Target: mannitol-specific phosphotransferase enzyme IIA component, from Bacillales.

Target sequence: MKMLSKEKIILNGKAKDKYEAVRMAGKLLVDAGHVAPEYVDKMLEREEIVSTYMGGGLAIPHGTKEAKNLIFSTGLSVVRFPEGVDFGGDEPAFIVIGIAAAGGDHMEVLTNVAMIFTEESNLERIMNAATEEEIADILEGGM

Starting minibinder sequence: MSLEERYKEAVELFKELRPYRDVLSPMQQIIMHGAIEYYGDDNPSEELIEFIISAAKEAKEIIQKYLKSR

Computed backbone of the complex, before any changes:
Amino acid sequence: MKMLSKEKIILNGKAKDKYEAVRMAGKLLVDAGHVAPEYVDKMLEREEIVSTYMGGGLAIPHGTKEAKNLIFSTGLSVVRFPEGVDFGGDEPAFIVIGIAAAGGDHMEVLTNVAMIFTEESNLERIMNAATEEEIADILEGGM
Amino acid sequence: MSLEERYKEAVELFKELRPYRDVLSPMQQIIMHGAIEYYGDDNPSEELIEFIISAAKEAKEIIQKYLKSR
Repeated sequence: MKMLSKEKIILNGKAKDKYEAVRMAGKLLVDAGHVAPEYVDKMLEREEIVSTYMGGGLAIPHGTKEAKNLIFSTGLSVVRFPEGVDFGGDEPAFIVIGIAAAGGDHMEVLTNVAMIFTEESNLERIMNAATEEEIADILEGGM
Repeated sequence: MSLEERYKEAVELFKELRPYRDVLSPMQQIIMHGAIEYYGDDNPSEELIEFIISAAKEAKEIIQKYLKSR
């Protein structure tokens, strides 16, 4: 199963608040079969503990540590928010990447995501993408 | 020091630096976040551990420079 594919990407999302944004990213992971539906609740719980906003318009919601039994396979989801969503950071979040890492691979998956954003232009490329496939290619090309 | 001891030391350093995380790039913030959260729960490769250790040293340098300049 690919880590990211077009059915796990929302190109032009709109959300009232960060909780709706997290639910959108989580639902993509559920619909793709990566996680049980209850994982979305664990993503919401995790965001309330310490926000997953990482600066630069990027948030990386994921479940609590006890939610690992709810993860069936490793996968990512992406929701791009052209208008932004307030995650409590210095800027709105424009890119929200939902993360499920199976089998104790959390740090490896997070590092792969982090390395994409070493290249400054990749955030702008994602924001300017015309299709879900372009976003998938950028993220997989950086991994 | 053993790699395991150096890894634990890097995680403890990240915890000390966390109040200042906003001065770090998104990439650095993700590495800090993951290292703190998943230490003890994951079994990363030696190569990944070396990367995490290096990232902690870089974050320390950036934050120390910031603290001196304020």

All structures and effects on binding described here are computed predictions, not measurements.

## Trial 1: Positions 27 and 29

What happens when the binder's second helix takes the substitutions Met27 to Ile and Gln29 to Leu?

Result: The predicted effect is negative, so the starting design remains the best design so far. Ile27 reaches beyond target Ala114 to Phe117 and Thr118. Leu29 still rests against target Met54, but its hydrocarbon side chain cannot keep glutamine's hydrogen bond to that residue's backbone. Binder His33 also loses its hydrogen bonds to target Arg46 and His62. These polar losses may outweigh the added packing.

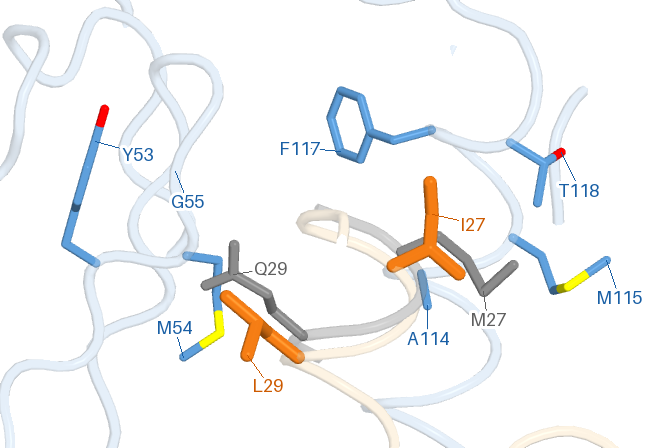
Met27 to Ile and Gln29 to Leu, with old side chains gray, new ones orange, and target residues including Met54, Ala114 and Phe117 blue. Dashes in these pictures mark polar contacts in a single prediction; the text follows the consensus of the predictions, so the two can differ.

## Trial 2: Positions 37 and 51

How does the binder fare with Glu37 to Thr in helix 2 and Phe51 to Trp in helix 3?

Result: The pair has a strongly negative predicted effect and is dropped. Glu37 forms a salt bridge with target Arg46, whereas the short, neutral threonine only grazes target Lys65. Trp51 keeps phenylalanine's contacts with target Thr111 and Met115. The missing charge is a likely cause, though binder Arg21 also loses its hydrogen bond to the backbone of target Tyr53.

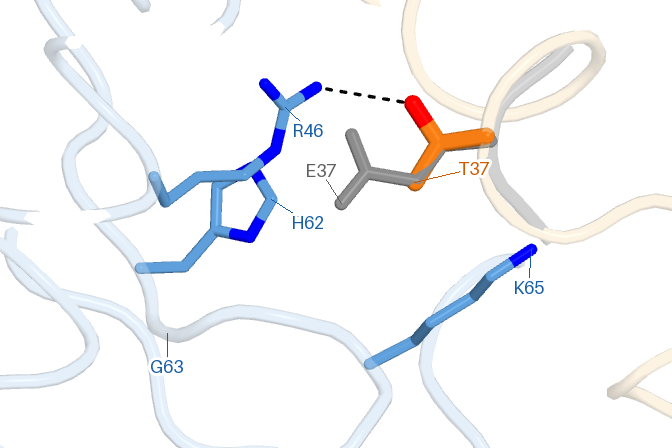
Glu37 to Thr, with target Arg46, His62 and Lys65.

## Trial 3: Positions 31 and 37

What follows from Ile31 to Lys and Glu37 to Asp, both in binder helix 2?

Result: The predicted effect is strongly negative, and neither is kept. The binder cannot be placed reliably, so there are no new contacts to interpret. Plausibly, lysine's charge is unwelcome where Ile31 lies against target Met107, Thr111 and Ala114, while aspartate may be too short to pair well with target Arg46.

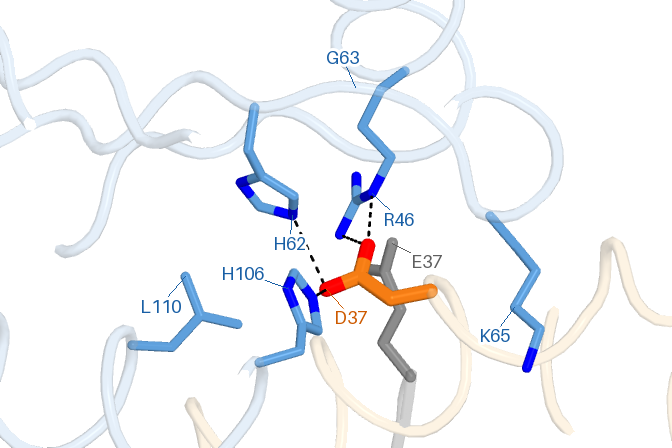
Glu37 to Asp, with target Arg46, His62, Lys65 and His106.

## Trial 4: Positions 27 and 41

What if Met27 to Ile is paired with Asp41 to Ser, in the loop after binder helix 2?

Result: This combination is set aside with a negative predicted effect. Ile27 again adds target Phe117 and Thr118 to its contacts, but Ser41 gives up the salt bridge to target Lys65 and finds no lasting partner. Binder Arg18 also comes near target Arg46, placing two positive charges together. Poorer charge matching could explain the decline, although Ile27 may contribute.

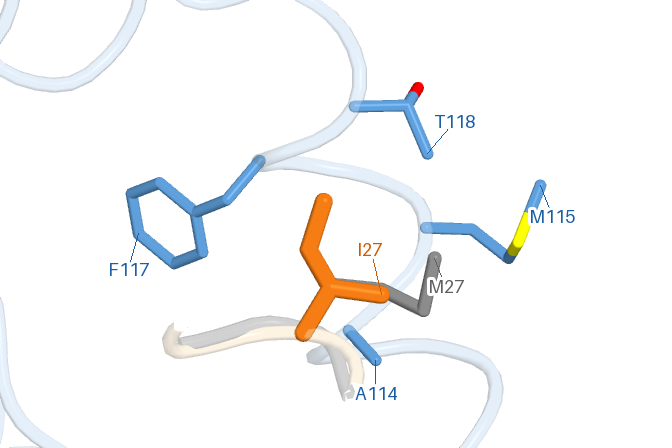
Met27 to Ile, with target Ala114, Phe117 and Thr118.

## Trial 5: Positions 30 and 59

How does the binder respond to Ile30 to Lys in helix 2 and Ala59 to Phe in helix 3?

Result: The predicted effect is large and negative, and both are discarded. No dependable bound arrangement emerges. Ile30 normally sits among target Met54, Ile60, Leu110 and Ala114, a hydrophobic patch where burying a charge should be costly. Ala59 has no stable target contact, but a bulky ring there could disturb the binder's own fold.

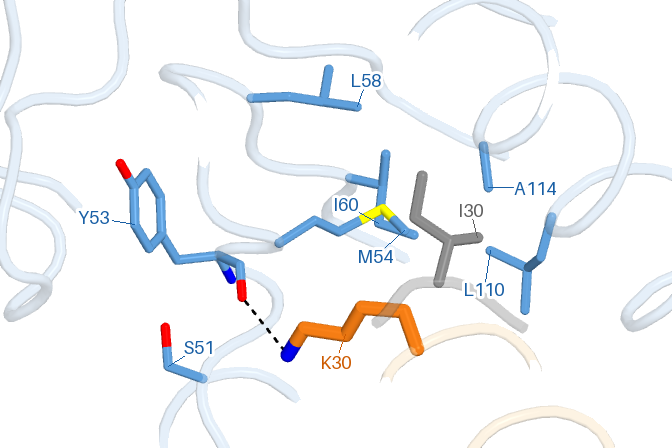
Ile30 to Lys, with target Met54, Ile60, Leu110 and Ala114.

## Trial 6: Positions 31 and 48

What comes of Ile31 to Val together with Leu48 to Phe in binder helix 3?

Result: A strongly negative predicted effect rules the pair out. Valine, one carbon smaller, reduces isoleucine's packing against target Met107, Thr111 and Ala114 to a light touch on Met107. Phe48 keeps target Met107 and Glu108 but loses Thr111. Despite some new packing elsewhere, binder Arg21 and Gln29 lose their hydrogen bonds to the target backbone, suggesting that the binder sits differently.

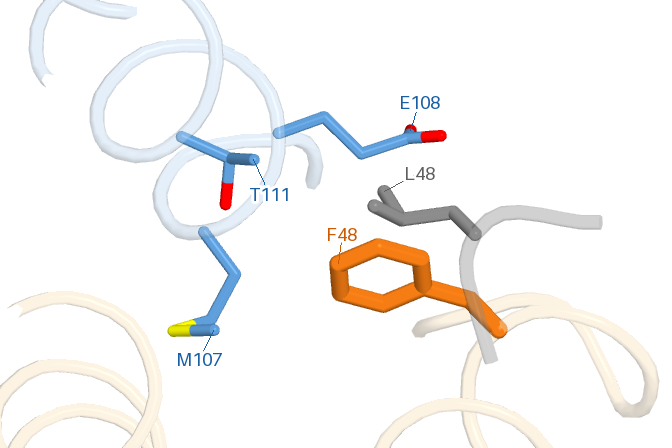
Leu48 to Phe, with target Met107, Glu108 and Thr111.

## Trial 7: Positions 21 and 31

What does Ile31 to Val do alongside Arg21 to Ser, in the loop before binder helix 2?

Result: The predicted effect is strongly negative, and the starting design stands. Ser21 lacks arginine's hydrogen bond to the backbone of target Tyr53, and Val31 only brushes target Met107 and Thr111. Binder Gln29 leaves target Met54, and binder His33 loses its bond to target Arg46. A new backbone hydrogen bond between binder Asn43 and target Gly104 apparently cannot compensate.

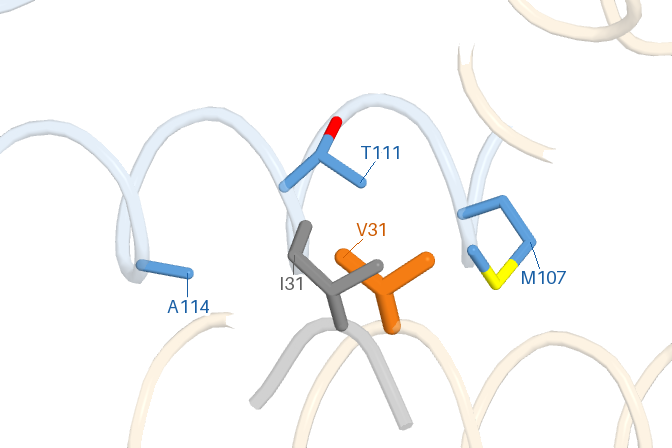
Ile31 to Val, with target Met107, Thr111 and Ala114.

## Trial 8: Positions 31 and 37

How do Ile31 to Val and Glu37 to Ala affect the binder?

Result: Their predicted effect is strongly negative, so neither carries forward. Val31 makes only faint contact with target Met107 and Ala114, and Ala37 has no carboxylate to pair with target Arg46. All three Val31 designs pack loosely at that position and fare much worse, which suggests that isoleucine's extra carbon matters, although each includes a second substitution.

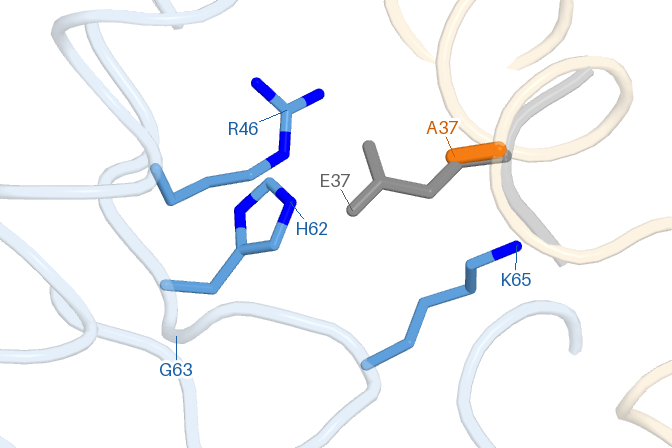
Glu37 to Ala, with target Arg46, His62 and Lys65.

## Trial 9: Positions 35 and 37

What is the effect of Ala35 to Met and Glu37 to Gln in binder helix 2?

Result: It is predicted to be strongly negative, and the pair is dropped. Glutamine has glutamate's reach without its charge, so the salt bridge to target Arg46 becomes a hydrogen bond. Met35 presses against target Met107, which alanine hardly reaches, while binder Ile31 loses that contact. The larger side chain may simply displace existing packing.

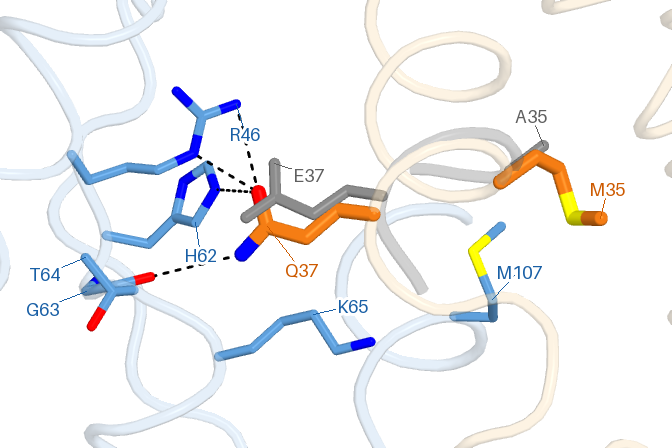
Glu37 to Gln and Ala35 to Met, with target Arg46, Lys65 and Met107.

## Trial 10: Positions 34 and 42

What happens with Gly34 to Ile in binder helix 2 and Asp42 to Asn in the following loop?

Result: The predicted effect is strongly negative, leaving the best design so far unchanged. Ile34 packs against target Met107 and Leu110, which glycine only skims. Asn42 touches target Met107 but loses aspartate's hydrogen bonds to target His106 and the backbone of His106 and Met107. Binder Arg21, Met27 and Gln29 also lose contacts. The missing charge may matter, or bulk at position 34 may lever the helix away.

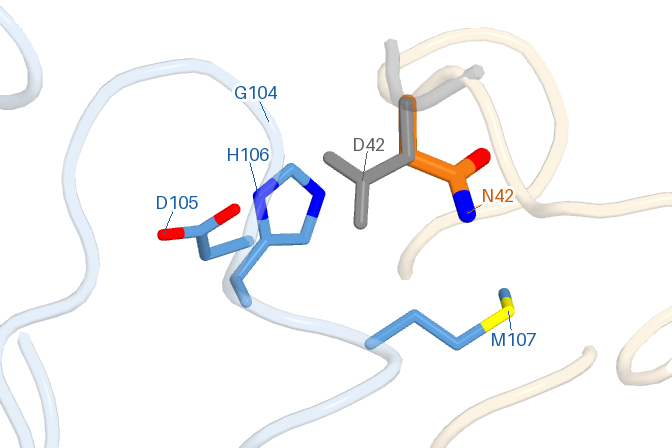
Asp42 to Asn, with target Gly104, His106 and Met107.

## Trial 11: Positions 35 and 51

How does the binder take Ala35 to Pro and Phe51 to Leu?

Result: With a large negative predicted effect, both are left behind. Leu51 scarcely meets target Thr111 and loses target Met115, both of which the aromatic ring covers. Pro35 and nearby binder residues gain contact with target Met107, while binder Ile31 loses Met107 and Thr111. Proline lacks the backbone hydrogen used in helical bonding, so distortion may add to the lost packing.

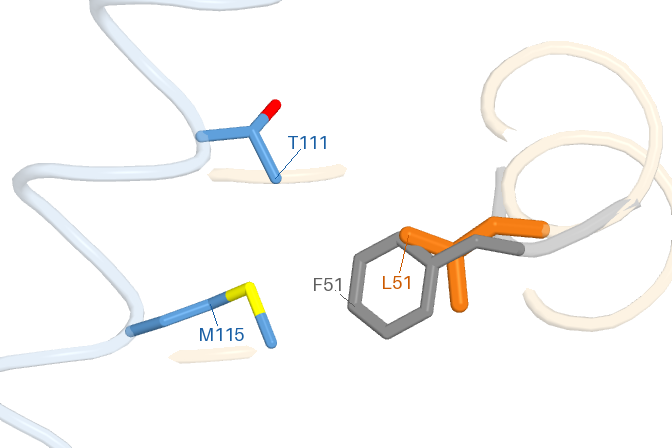
Phe51 to Leu, with target Thr111 and Met115.

## Trial 12: Positions 27 and 42

What follows from Met27 to Ser and Asp42 to Glu in the binder?

Result: The predicted effect is positive, making this the best design so far. Where methionine only packs against target Ala114, serine's hydroxyl can bond to its backbone, and Ser27 also contacts target Phe117 and Thr118. Glu42 preserves the negative charge and the hydrogen bonds to target His106 and Met107, and its longer side chain also reaches target Asp105. Either substitution or both may offset the loss of binder Arg21's bond to target Tyr53.

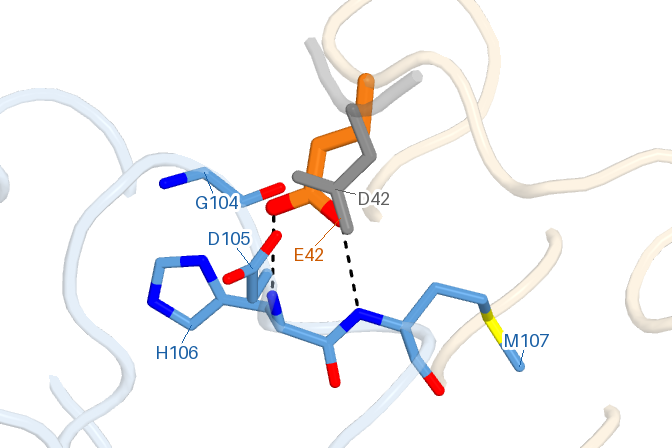
Asp42 to Glu, with target Gly104, Asp105, His106 and Met107.

## Trial 13: Positions 25 and 52

With Ser27 and Glu42 in place, what do Ser25 to Val in the loop before binder helix 2 and Ile52 to Met in helix 3 do?

Result: They have a negative predicted effect and are not retained. Position 25 trades a glancing contact with target Met54 for one with target Glu120, and Met52 meets target Met107 as isoleucine does. These contacts explain little. The cost may be indirect, since binder Ser27 and Tyr38 lose their hydrogen bonds to target Ala114 and His62, respectively, and binder Ile31 leaves target Met107.

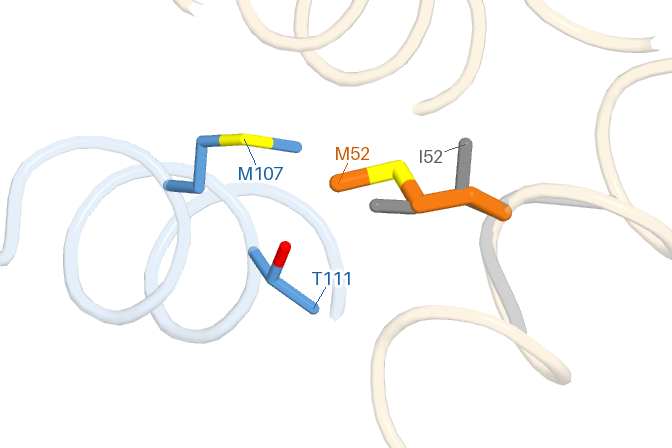
Ile52 to Met, with target Met107 and Thr111.

## Trial 14: Positions 33 and 42

What if His33 to Phe in binder helix 2 accompanies Glu42 to Asp?

Result: The predicted effect is strongly negative, so His33 and Glu42 stay. Phenylalanine has no ring nitrogen to hydrogen-bond with target His62, and it only grazes target Met54. Asp42 keeps the bond to the backbone of target Met107 but loses those to target His106. Because aspartate makes those bonds in the starting design, Phe33 may be unsettling the wider interface.

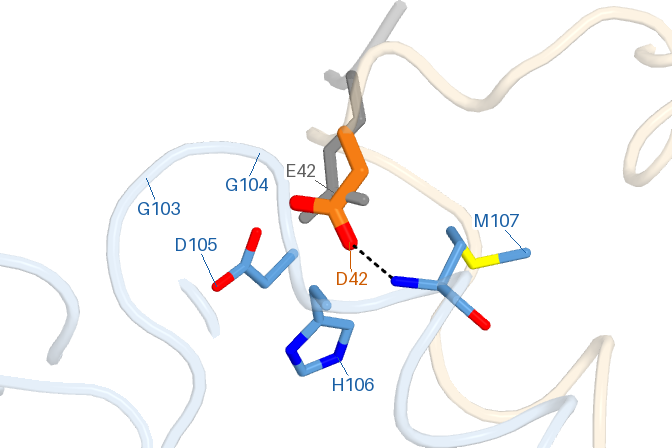
Glu42 to Asp, with target Gly104, Asp105, His106 and Met107.

## Trial 15: Positions 26 and 29

How do Pro26 to Ile and Gln29 to Arg, early in binder helix 2, change the design?

Result: The pair brings a positive predicted effect and joins Ser27 and Glu42 in the best design so far. Ile26 lies against target Gly55 as proline does, and Arg29 keeps glutamine's packing and hydrogen bond to the backbone of target Met54. These unchanged contacts do not explain the gain. Elsewhere, binder Arg21 regains its bond to target Tyr53 and binder Glu37 meets target His62, while binder Ser27 and Tyr38 lose target Phe117 and Lys65, respectively. The helix may be seated more favorably.

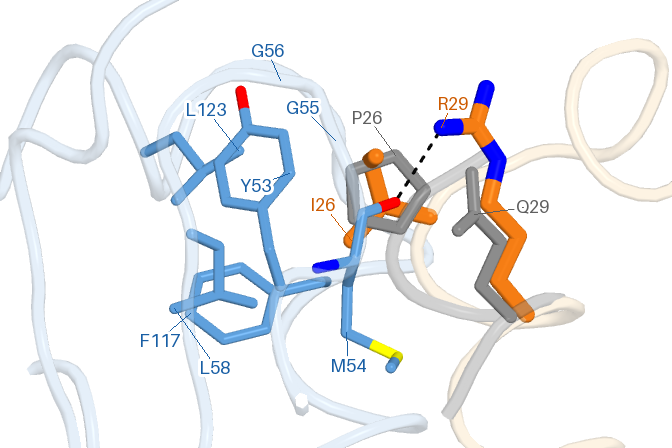
Pro26 to Ile and Gln29 to Arg, with target Tyr53, Met54 and Gly55.

## Trial 16: Positions 35 and 41

What comes of Ala35 to Trp and Asp41 to Trp in the binder?

Result: The predicted effect is strongly negative, and neither is adopted. Trp41 spreads over target Thr64, Lys65 and His106 but forfeits the salt bridge to Lys65. Trp35 contacts target Met107, while binder Ile31 loses target Met107 and Thr111, and binder His33 loses its bond to target His62. Like methionine and proline at position 35, tryptophan seems to gain packing at Ile31's expense.

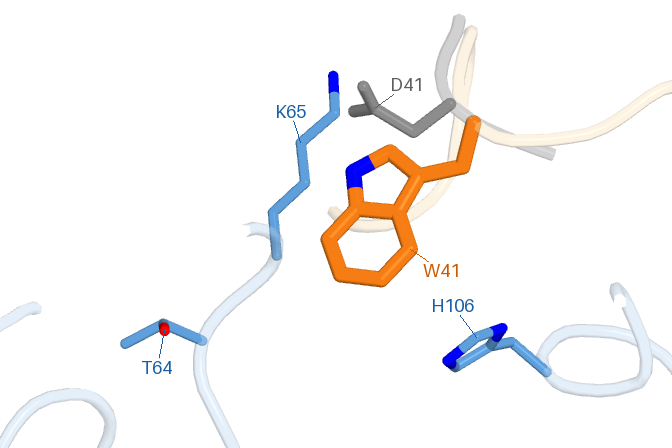
Asp41 to Trp, with target Thr64, Lys65 and His106.

## What the predictions favor

The overall best design comes from trial 15. It carries Pro26 to Ile, Met27 to Ser, Gln29 to Arg and Asp42 to Glu, whose combined predicted effect relative to the start is strongly positive.

Final minibinder sequence: MSLEERYKEAVELFKELRPYRDVLSISQRIIMHGAIEYYGDENPSEELIEFIISAAKEAKEIIQKYLKSR

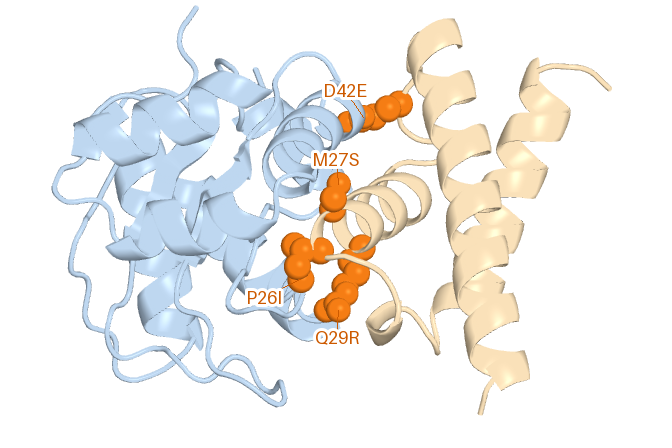
The final complex, with the target pale blue, the binder pale orange, and side chains that differ from the start as orange spheres.

Since substitutions come in pairs, preferences at single positions are inferences. The predictions favor a hydrophobic center, with binder Ile30 against target Met54, Ile60, Leu110 and Ala114, and binder Ile31 against target Met107, Thr111 and Ala114. Binder Leu48, Phe51 and Ile52 extend this packing along the target helix from Met107 to Met115.

Around that center, they favor acidic binder side chains: Glu37 for target Arg46, Asp41 for target Lys65, and Glu42 for target His106 and the adjacent backbone. They also favor hydrogen bonds from binder Arg21, Ser27 and Arg29 to the target backbone at Tyr53, Ala114 and Met54, respectively, and from binder His33 and Tyr38 to target His62.

In the binder, the predictions argue against lysine at 30 or 31, smaller side chains at 31 or 51, added bulk at 34 or 35, and loss of charge at 37, 41 or 42. Designs that gain packing while giving up a salt bridge are consistently predicted to bind less well.